# Side-chain edits in a minibinder against a Clostridium DUF2508 protein

The binder covers a largely helical face of its target, a DUF2508 domain-containing protein from Clostridium, along with the target's C-terminal tail. This surface mixes exposed hydrophobic side chains with acidic and basic ones. The binder is a 94-residue minibinder with three helices and a short strand near its end.

Target sequence: MDKQKIIEYIFNNAQKEDNEEEIITAIEDAVNQIELARNFFENVSEPKLVDYAIYLEEAAKARYEFLLSEAKRRNIRVKQHNIIVEAI

Starting binder sequence: SLNDADLDPKTRAALEKLQELKAALLEIINNPEKDEEAIDQLIDIALQAREIAKENAGSSLVKRQVSTILDNAYIQIQAIRGDDAAIDLAFLLQ

Modelled complex:
Amino acid sequence: MDKQKIIEYIFNNAQKEDNEEEIITAIEDAVNQIELARNFFENVSEPKLVDYAIYLEEAAKARYEFLLSEAKRRNIRVKQHNIIVEAI
Amino acid sequence: SLNDADLDPKTRAALEKLQELKAALLEIINNPEKDEEAIDQLIDIALQAREIAKENAGSSLVKRQVSTILDNAYIQIQAIRGDDAAIDLAFLLQ
Repeated sequence: MDKQKIIEYIFNNAQKEDNEEEIITAIEDAVNQIELARNFFENVSEPKLVDYAIYLEEAAKARYEFLLSEAKRRNIRVKQHNIIVEAI
Repeated sequence: SLNDADLDPKTRAALEKLQELKAALLEIINNPEKDEEAIDQLIDIALQAREIAKENAGSSLVKRQVSTILDNAYIQIQAIRGDDAAIDLAFLLQ
């Protein structure tokens, strides 16, 4: 997979041009994917599906982290998202 | 539920182990000198919690406690790596 295809996947198939709206939209999608993975985790009862849900959430969080890092590097302000279920 | 009289032994054992993991995690959180070596500890805590969730896949109580541990381990790993302020705890809570 070439570098351009990896970039497109990370930005949810956004165009290769870096604009503020596209990164903000990708961040919103990444937050939604984290929430979906958590809902899946809560609703499955099979050990293999529990394991899958945890990996799915980890992947979504990793994408979210990368996108936030890119927004910061580009000096783009993004709205706050609460991705933590409960603080310890 | 946390109703002790109704918890079966397997669920009780899982919750007790999760409390031990939570205590280990809190010790890392409260250590002002934590560094890259703590990441190995956080990963180990997370892996143990994940195994407990798989072993107790039908228990929403166990899974909720696991989710709390996984979230807080995630935050601590990001804080230690010094990954962008966009993902540290202060940014996420503002």

All structures and outcomes are computed rather than measured, with each effect judged by comparing predicted interfaces. Each mutant is made from the running best, initially the starting design, and compared with it.

## 1. Binder positions 70 and 71

Changing leucine 70 to phenylalanine and aspartate 71 to leucine is predicted to diminish binding greatly. In the binder's third helix, Leu70 rests against target Ile54, while Asp71 forms salt bridges with target Arg38 and Lys61. The mutant cannot be placed reliably on the target. Added bulk, lost charge or both could be responsible.

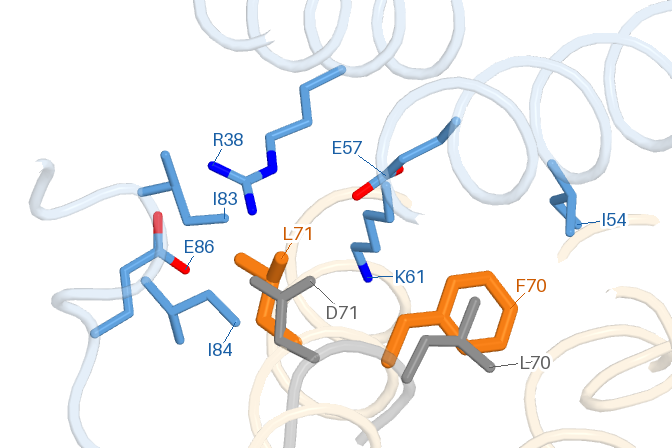
Leucine 70 to phenylalanine and aspartate 71 to leucine, with old side chains gray, new ones orange, and target residues including Arg38, Ile54 and Lys61 blue. Only one of the repeated predictions is pictured each time, with dashes for its possible hydrogen bonds; only those that persist from model to model count as bonds in the text.

## 2. Binder positions 54 and 68

With lysine 54 to asparagine and threonine 68 to arginine, the mutant ranks lower. In the second helix, Lys54 pairs with target Asp51, whereas neutral Asn54 hydrogen-bonds to the backbone of target Pro47. In the third, Arg68 still touches target Glu86 but trades threonine's hydrogen bond to it for one to the target's Ala87 backbone. The lost salt bridge is a plausible cost, though neither edit is isolated.

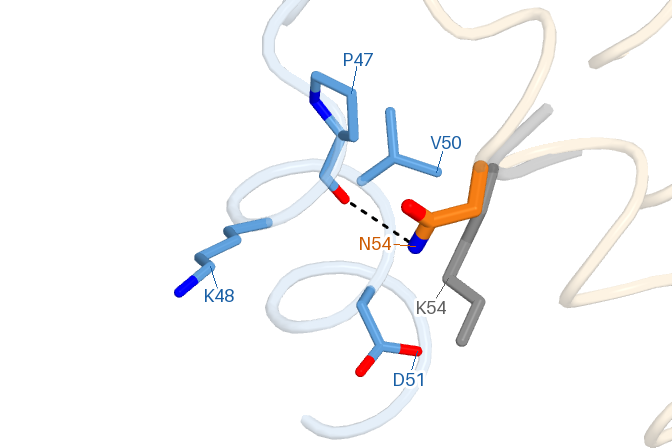
Lysine 54 to asparagine, beside target Pro47 and Asp51.

## 3. Binder position 88

Editing aspartate 88 to glutamate leaves predicted binding essentially unchanged. Asp88, in a binder loop, has no lasting target contact. The longer Glu88 reaches target Leu68 as the binder shifts, but this apparently adds little, and the edit is not kept.

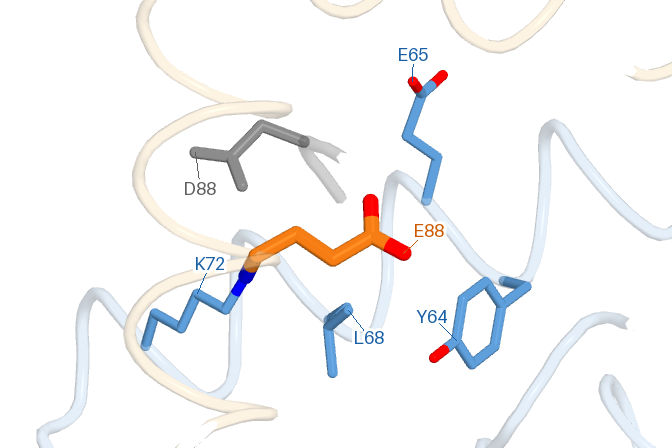
Aspartate 88 to glutamate near target Leu68 and Lys72, with the old binder overlaid on the new pose.

## 4. Binder position 70

The leucine 70 to lysine mutant underperforms severely in silico. A charged side chain replaces the hydrophobic partner of target Ile54, and no dependable bound arrangement emerges. The likely reason is the cost of drawing a charge out of water into a nonpolar contact.

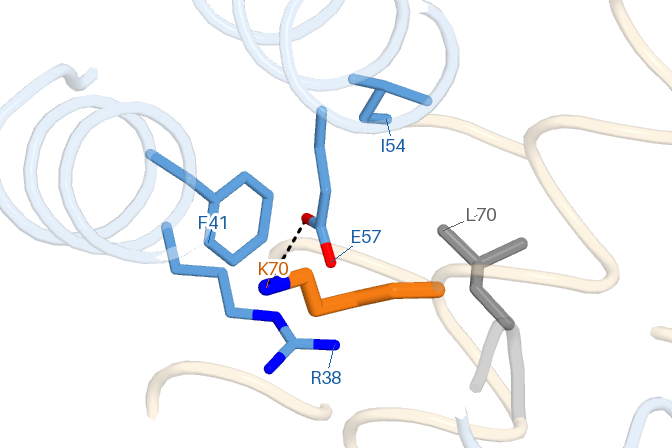
Leucine 70 to lysine, among target Arg38, Phe41, Ile54 and Glu57.

## 5. Binder position 26

Changing leucine 26 to methionine gives about the same ranking. From the binder's first helix, both side chains lie against Ile88 at the tip of the target's tail. Either hydrophobic residue seems adequate, and the starting design remains the running best.

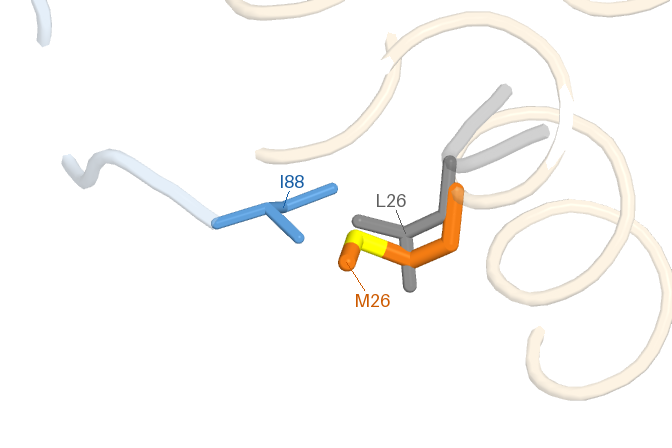
Leucine 26 to methionine, next to target Ile88.

## 6. Binder positions 85 and 88

Together, alanine 85 to asparagine and aspartate 88 to glutamate are predicted to boost binding. Neither original loop residue holds a steady contact. In a shifted pose, Asn85 meets target Leu68 and hydrogen-bonds to the target's Ser69, Lys72 and Glu65 backbone. Glu88 touches target Leu68 and forms a salt bridge with Lys72. Binder Phe91 and Leu92 also gain contacts, while some to target Glu86 are lost.

Since Glu88 alone makes little difference, the gain probably depends on Asn85, whose amide can both donate and accept hydrogen bonds, perhaps in cooperation with Glu88. Both edits enter the running best.

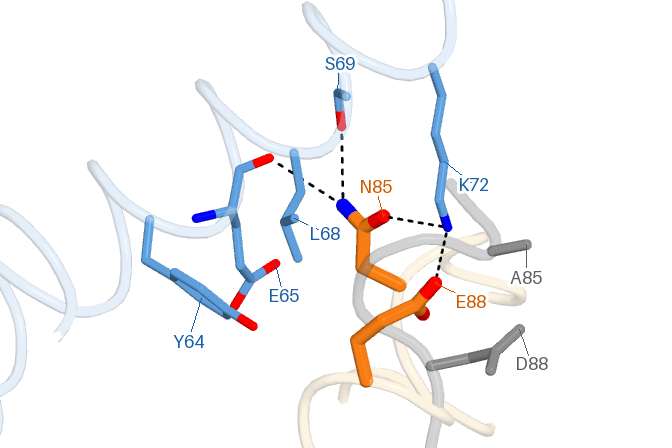
Alanine 85 to asparagine and aspartate 88 to glutamate, with target Glu65, Leu68, Ser69 and Lys72.

## 7. Binder positions 53 and 71

After alanine 53 to proline and aspartate 71 to phenylalanine, predicted binding is sharply reduced. In the running best, Ala53 contacts target Phe41, and Asp71 pairs with target Arg38 and Lys61. The mutant's placement is uncertain. Proline may distort the binder's second helix, and phenylalanine cannot form salt bridges, so either edit could be the cause.

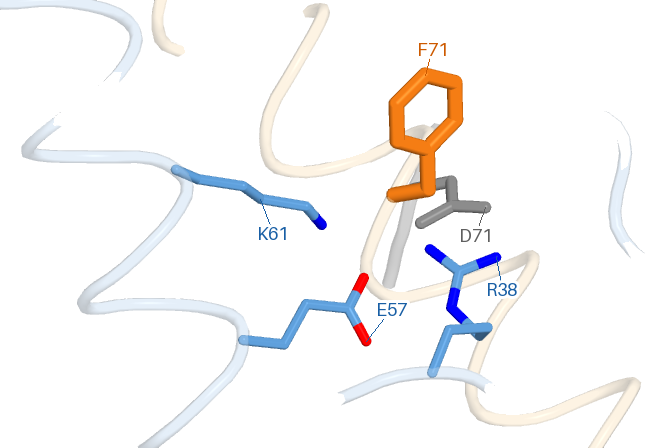
Aspartate 71 to phenylalanine, overlaid on the earlier pose near target Arg38, Glu57 and Lys61.

## 8. Binder position 70

The leucine 70 to arginine mutant ranks far lower. Leucine sits against target Ile54, whereas arginine yields no trustworthy complex. Taken with the lysine result, this suggests that the site disfavors long, positively charged side chains.

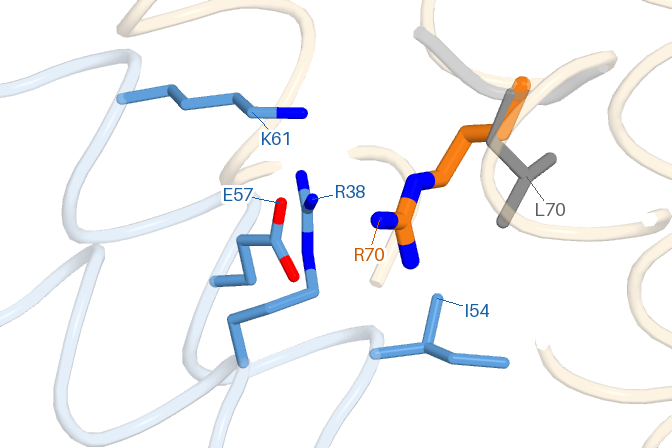
Leucine 70 to arginine, superposed on the earlier pose beside target Arg38, Ile54 and Glu57.

## 9. Binder position 63

Editing lysine 63 to phenylalanine is predicted to diminish binding drastically. Lys63, in the third helix, lies along target Phe41 and hydrogen-bonds to the target backbone at Phe41 and Val44. A phenyl ring cannot donate those bonds, which may be why the mutant finds no convincing position.

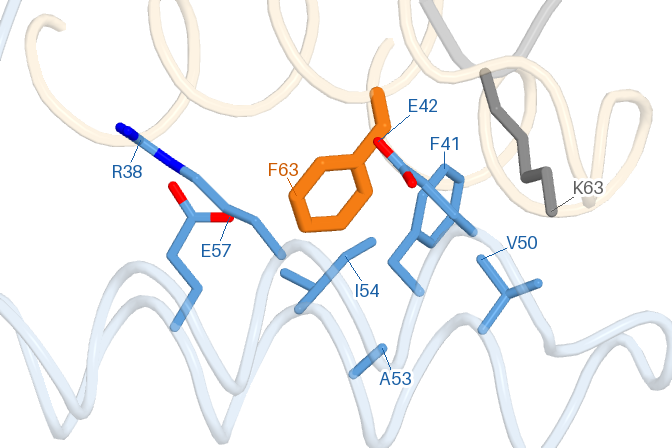
Lysine 63 to phenylalanine, with target Phe41, Glu42 and Val50.

## 10. Binder positions 67 and 83

Combining serine 67 to tyrosine with aspartate 83 to arginine reduces predicted binding. Ser67, in the third helix, only grazes target Arg38 and Phe41; tyrosine presses against both and hydrogen-bonds to Arg38. In the loop, Asp83 sits near the like-charged target Glu65, while Arg83 has no stable partner.

These changes look favorable locally, but binder Asp84 and Asn85 lose hydrogen bonds to target Lys72, and binder Ala53 leaves target Phe41. Those losses may outweigh the gains, and cannot be assigned to either edit.

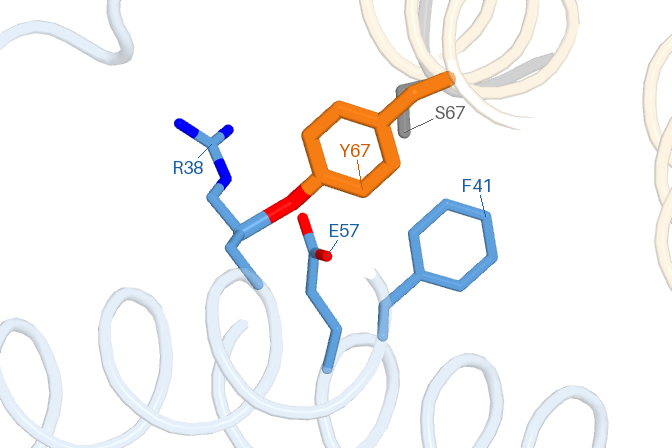
Serine 67 to tyrosine, facing target Arg38, Phe41 and Glu57.

## 11. Binder positions 63 and 91

With lysine 63 to arginine and phenylalanine 91 to methionine, the design underperforms markedly in silico. Arg63 keeps lysine's contacts and adds a hydrogen bond to the backbone of target Glu42. In the binder's strand, Phe91 rests on target Gln80, whereas Met91 merely brushes target Ile83. Weaker strand packing may contribute, but the contacts do not explain so large a drop.

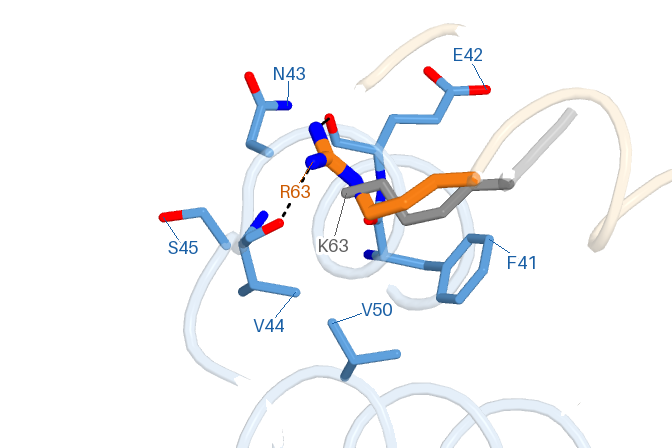
Lysine 63 to arginine, alongside target Phe41, Glu42 and Val44.

## 12. Binder positions 57 and 89

The mutant carrying alanine 57 to lysine and leucine 89 to histidine ranks much lower. Ala57, in a binder loop, nestles among target Ser45, Glu46, Pro47 and Val50, while Leu89 in the strand scarcely reaches target Glu65. The new complex is too uncertain to interpret. Lysine may overfill alanine's niche, although histidine could also be responsible.

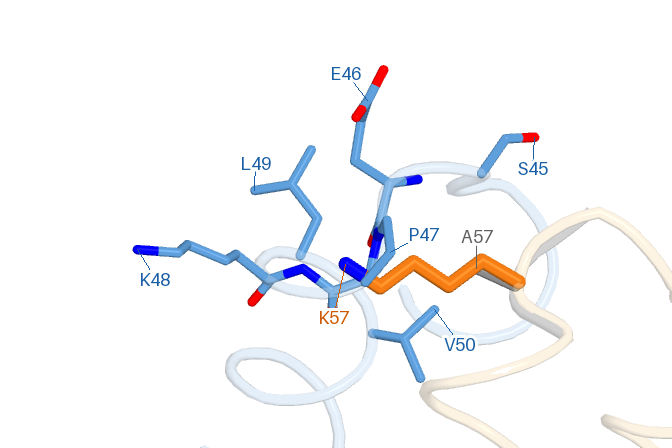
Alanine 57 to lysine, laid onto the earlier pose by target Ser45, Glu46, Pro47 and Val50.

## 13. Binder position 67

Changing serine 67 to histidine greatly improves predicted binding. Where serine makes only glancing contact, the imidazole ring lies against target Arg38 and Phe41 and hydrogen-bonds to Arg38. The binder shifts: its Thr68 and Asn72 regain contacts with target Glu86, while its Asp71 loses the salt bridge to target Lys61.

Histidine plausibly fills space that serine leaves empty. Tyrosine makes similar contacts in mutant 10, so its greater size or the accompanying edit may explain the contrast. His67 joins the running best.

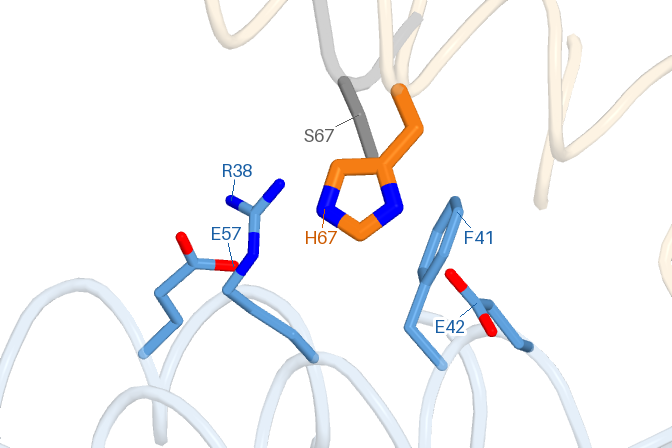
Serine 67 to histidine, with target Arg38, Phe41, Glu42 and Glu57.

## 14. Binder positions 63 and 83

The pairing of lysine 63 to alanine and aspartate 83 to glycine is predicted to diminish binding steeply. No reliable pose results. Alanine cannot reproduce lysine's hydrogen bonds to the target backbone at Phe41 and Val44. Glycine removes a like charge near target Glu65 but may loosen the binder's loop. Mutant 9 makes the loss of Lys63 a reasonable suspect, without clearing glycine.

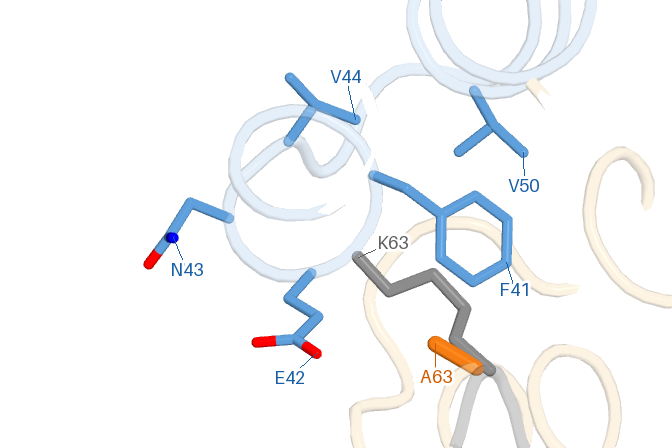
Lysine 63 to alanine, overlaid on the earlier pose near target Phe41 and Val44.

## 15. Binder positions 67 and 89

With histidine 67 to arginine and leucine 89 to valine, predicted binding is roughly unchanged. Arg67 gives up histidine's hydrogen bond to target Arg38 and its contact with Phe41. It forms a salt bridge with target Glu57 but lies near the target's positive Arg38 and Lys61. Val89 loses leucine's packing against target Ile83 and Val85, while binder Glu88 gains a salt bridge to target Lys72. Gains and losses may cancel, and neither edit is kept.

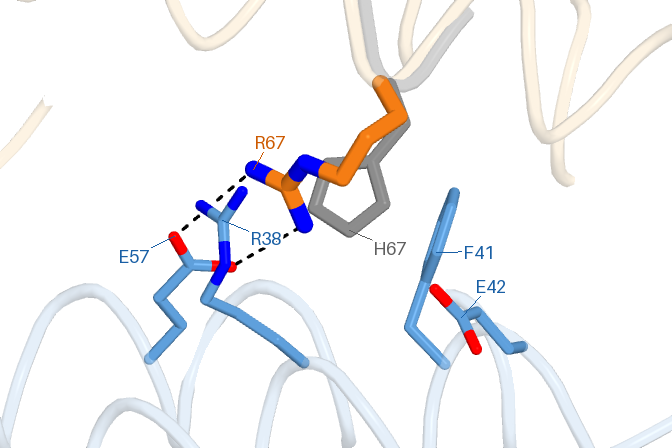
Histidine 67 to arginine, among target Arg38, Phe41 and Glu57.

## 16. Binder position 71

The aspartate 71 to tryptophan mutant underperforms in silico. Tryptophan hydrogen-bonds to target Glu57 and spreads over the target's Lys61, Ile83 and Val85. However, target Arg38 loses both its salt bridge with binder Asp71 and its hydrogen bond with binder His67. Broader packing apparently fails to compensate for these polar interactions.

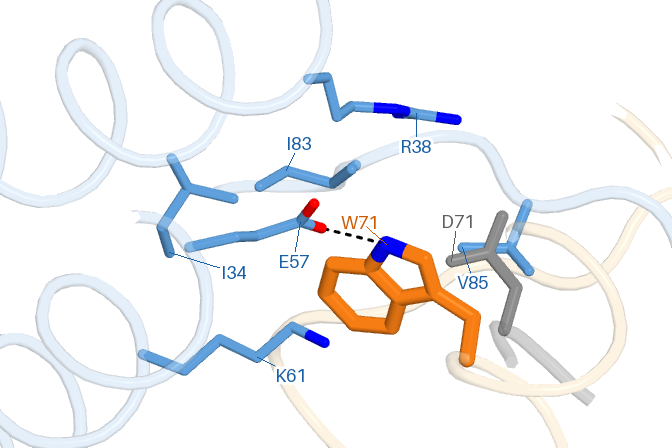
Aspartate 71 to tryptophan, with target Arg38, Glu57, Lys61, Ile83 and Val85.

## 17. Binder position 83

Editing aspartate 83 to threonine lowers the ranking. Threonine touches target Glu65 without aspartate's charge repulsion, yet binder Asn85 loses contacts with target Ser69 and Lys72, and binder His67 loses its hydrogen bond to target Arg38. Asp83 may help indirectly, by holding the loop in a useful shape.

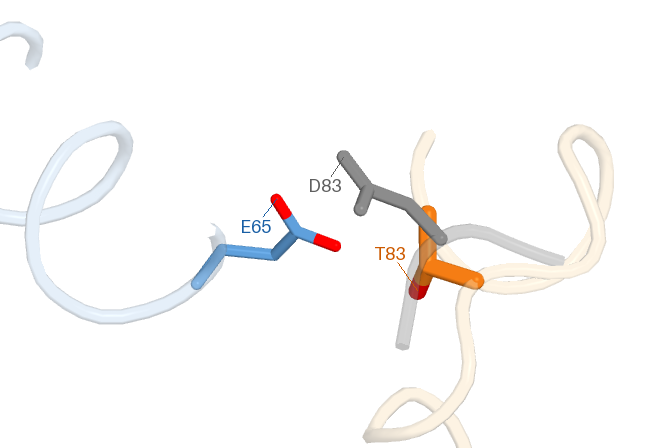
Aspartate 83 to threonine beside target Glu65, with the old binder overlaid on the new pose.

## The final design

The overall best is mutant 13, which ranks far higher than the start. It carries serine 67 to histidine, alanine 85 to asparagine and aspartate 88 to glutamate.

Final binder sequence: SLNDADLDPKTRAALEKLQELKAALLEIINNPEKDEEAIDQLIDIALQAREIAKENAGSSLVKRQVHTILDNAYIQIQAIRGDDNAIELAFLLQ

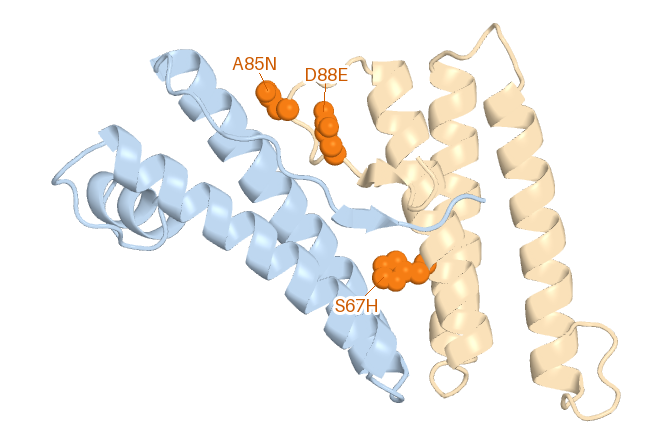
The whole final complex, with the target pale blue, the binder pale orange and the side chains that differ from the start as orange spheres.

## What this target wants from a binder

The predictions favor a third helix that engages target Arg38 and Phe41 through both packing and polar bonds. They prefer lysine at binder position 63 for hydrogen bonds to the target backbone, histidine at 67 to contact both residues, and aspartate at 71 to pair with Arg38. Arginine at 67 is tolerated alongside Val89. At binder position 70, leucine is preferred, although its contact with target Ile54 is not evident in the final model.

Further along the binder, the predictions favor Asn85, accompanied by Glu88, with the asparagine reaching target Leu68, Ser69 and Lys72. In the final model, binder residues 88 to 92 run along the target's strand, making backbone hydrogen bonds to its Ile83 and Val85. Leucine or methionine at binder position 26 covers target Ile88.

The predictions disfavor positive charge at binder position 70, phenylalanine at 63 and bulky hydrophobic residues at 71. Paired edits suggest, less firmly, keeping the binder's small Ala53 and Ala57 and the salt bridge from its Lys54 to target Asp51. Every mutant that replaces binder Asp83 ranks lower, so even an apparent charge clash is best judged by what its removal does across the whole interface.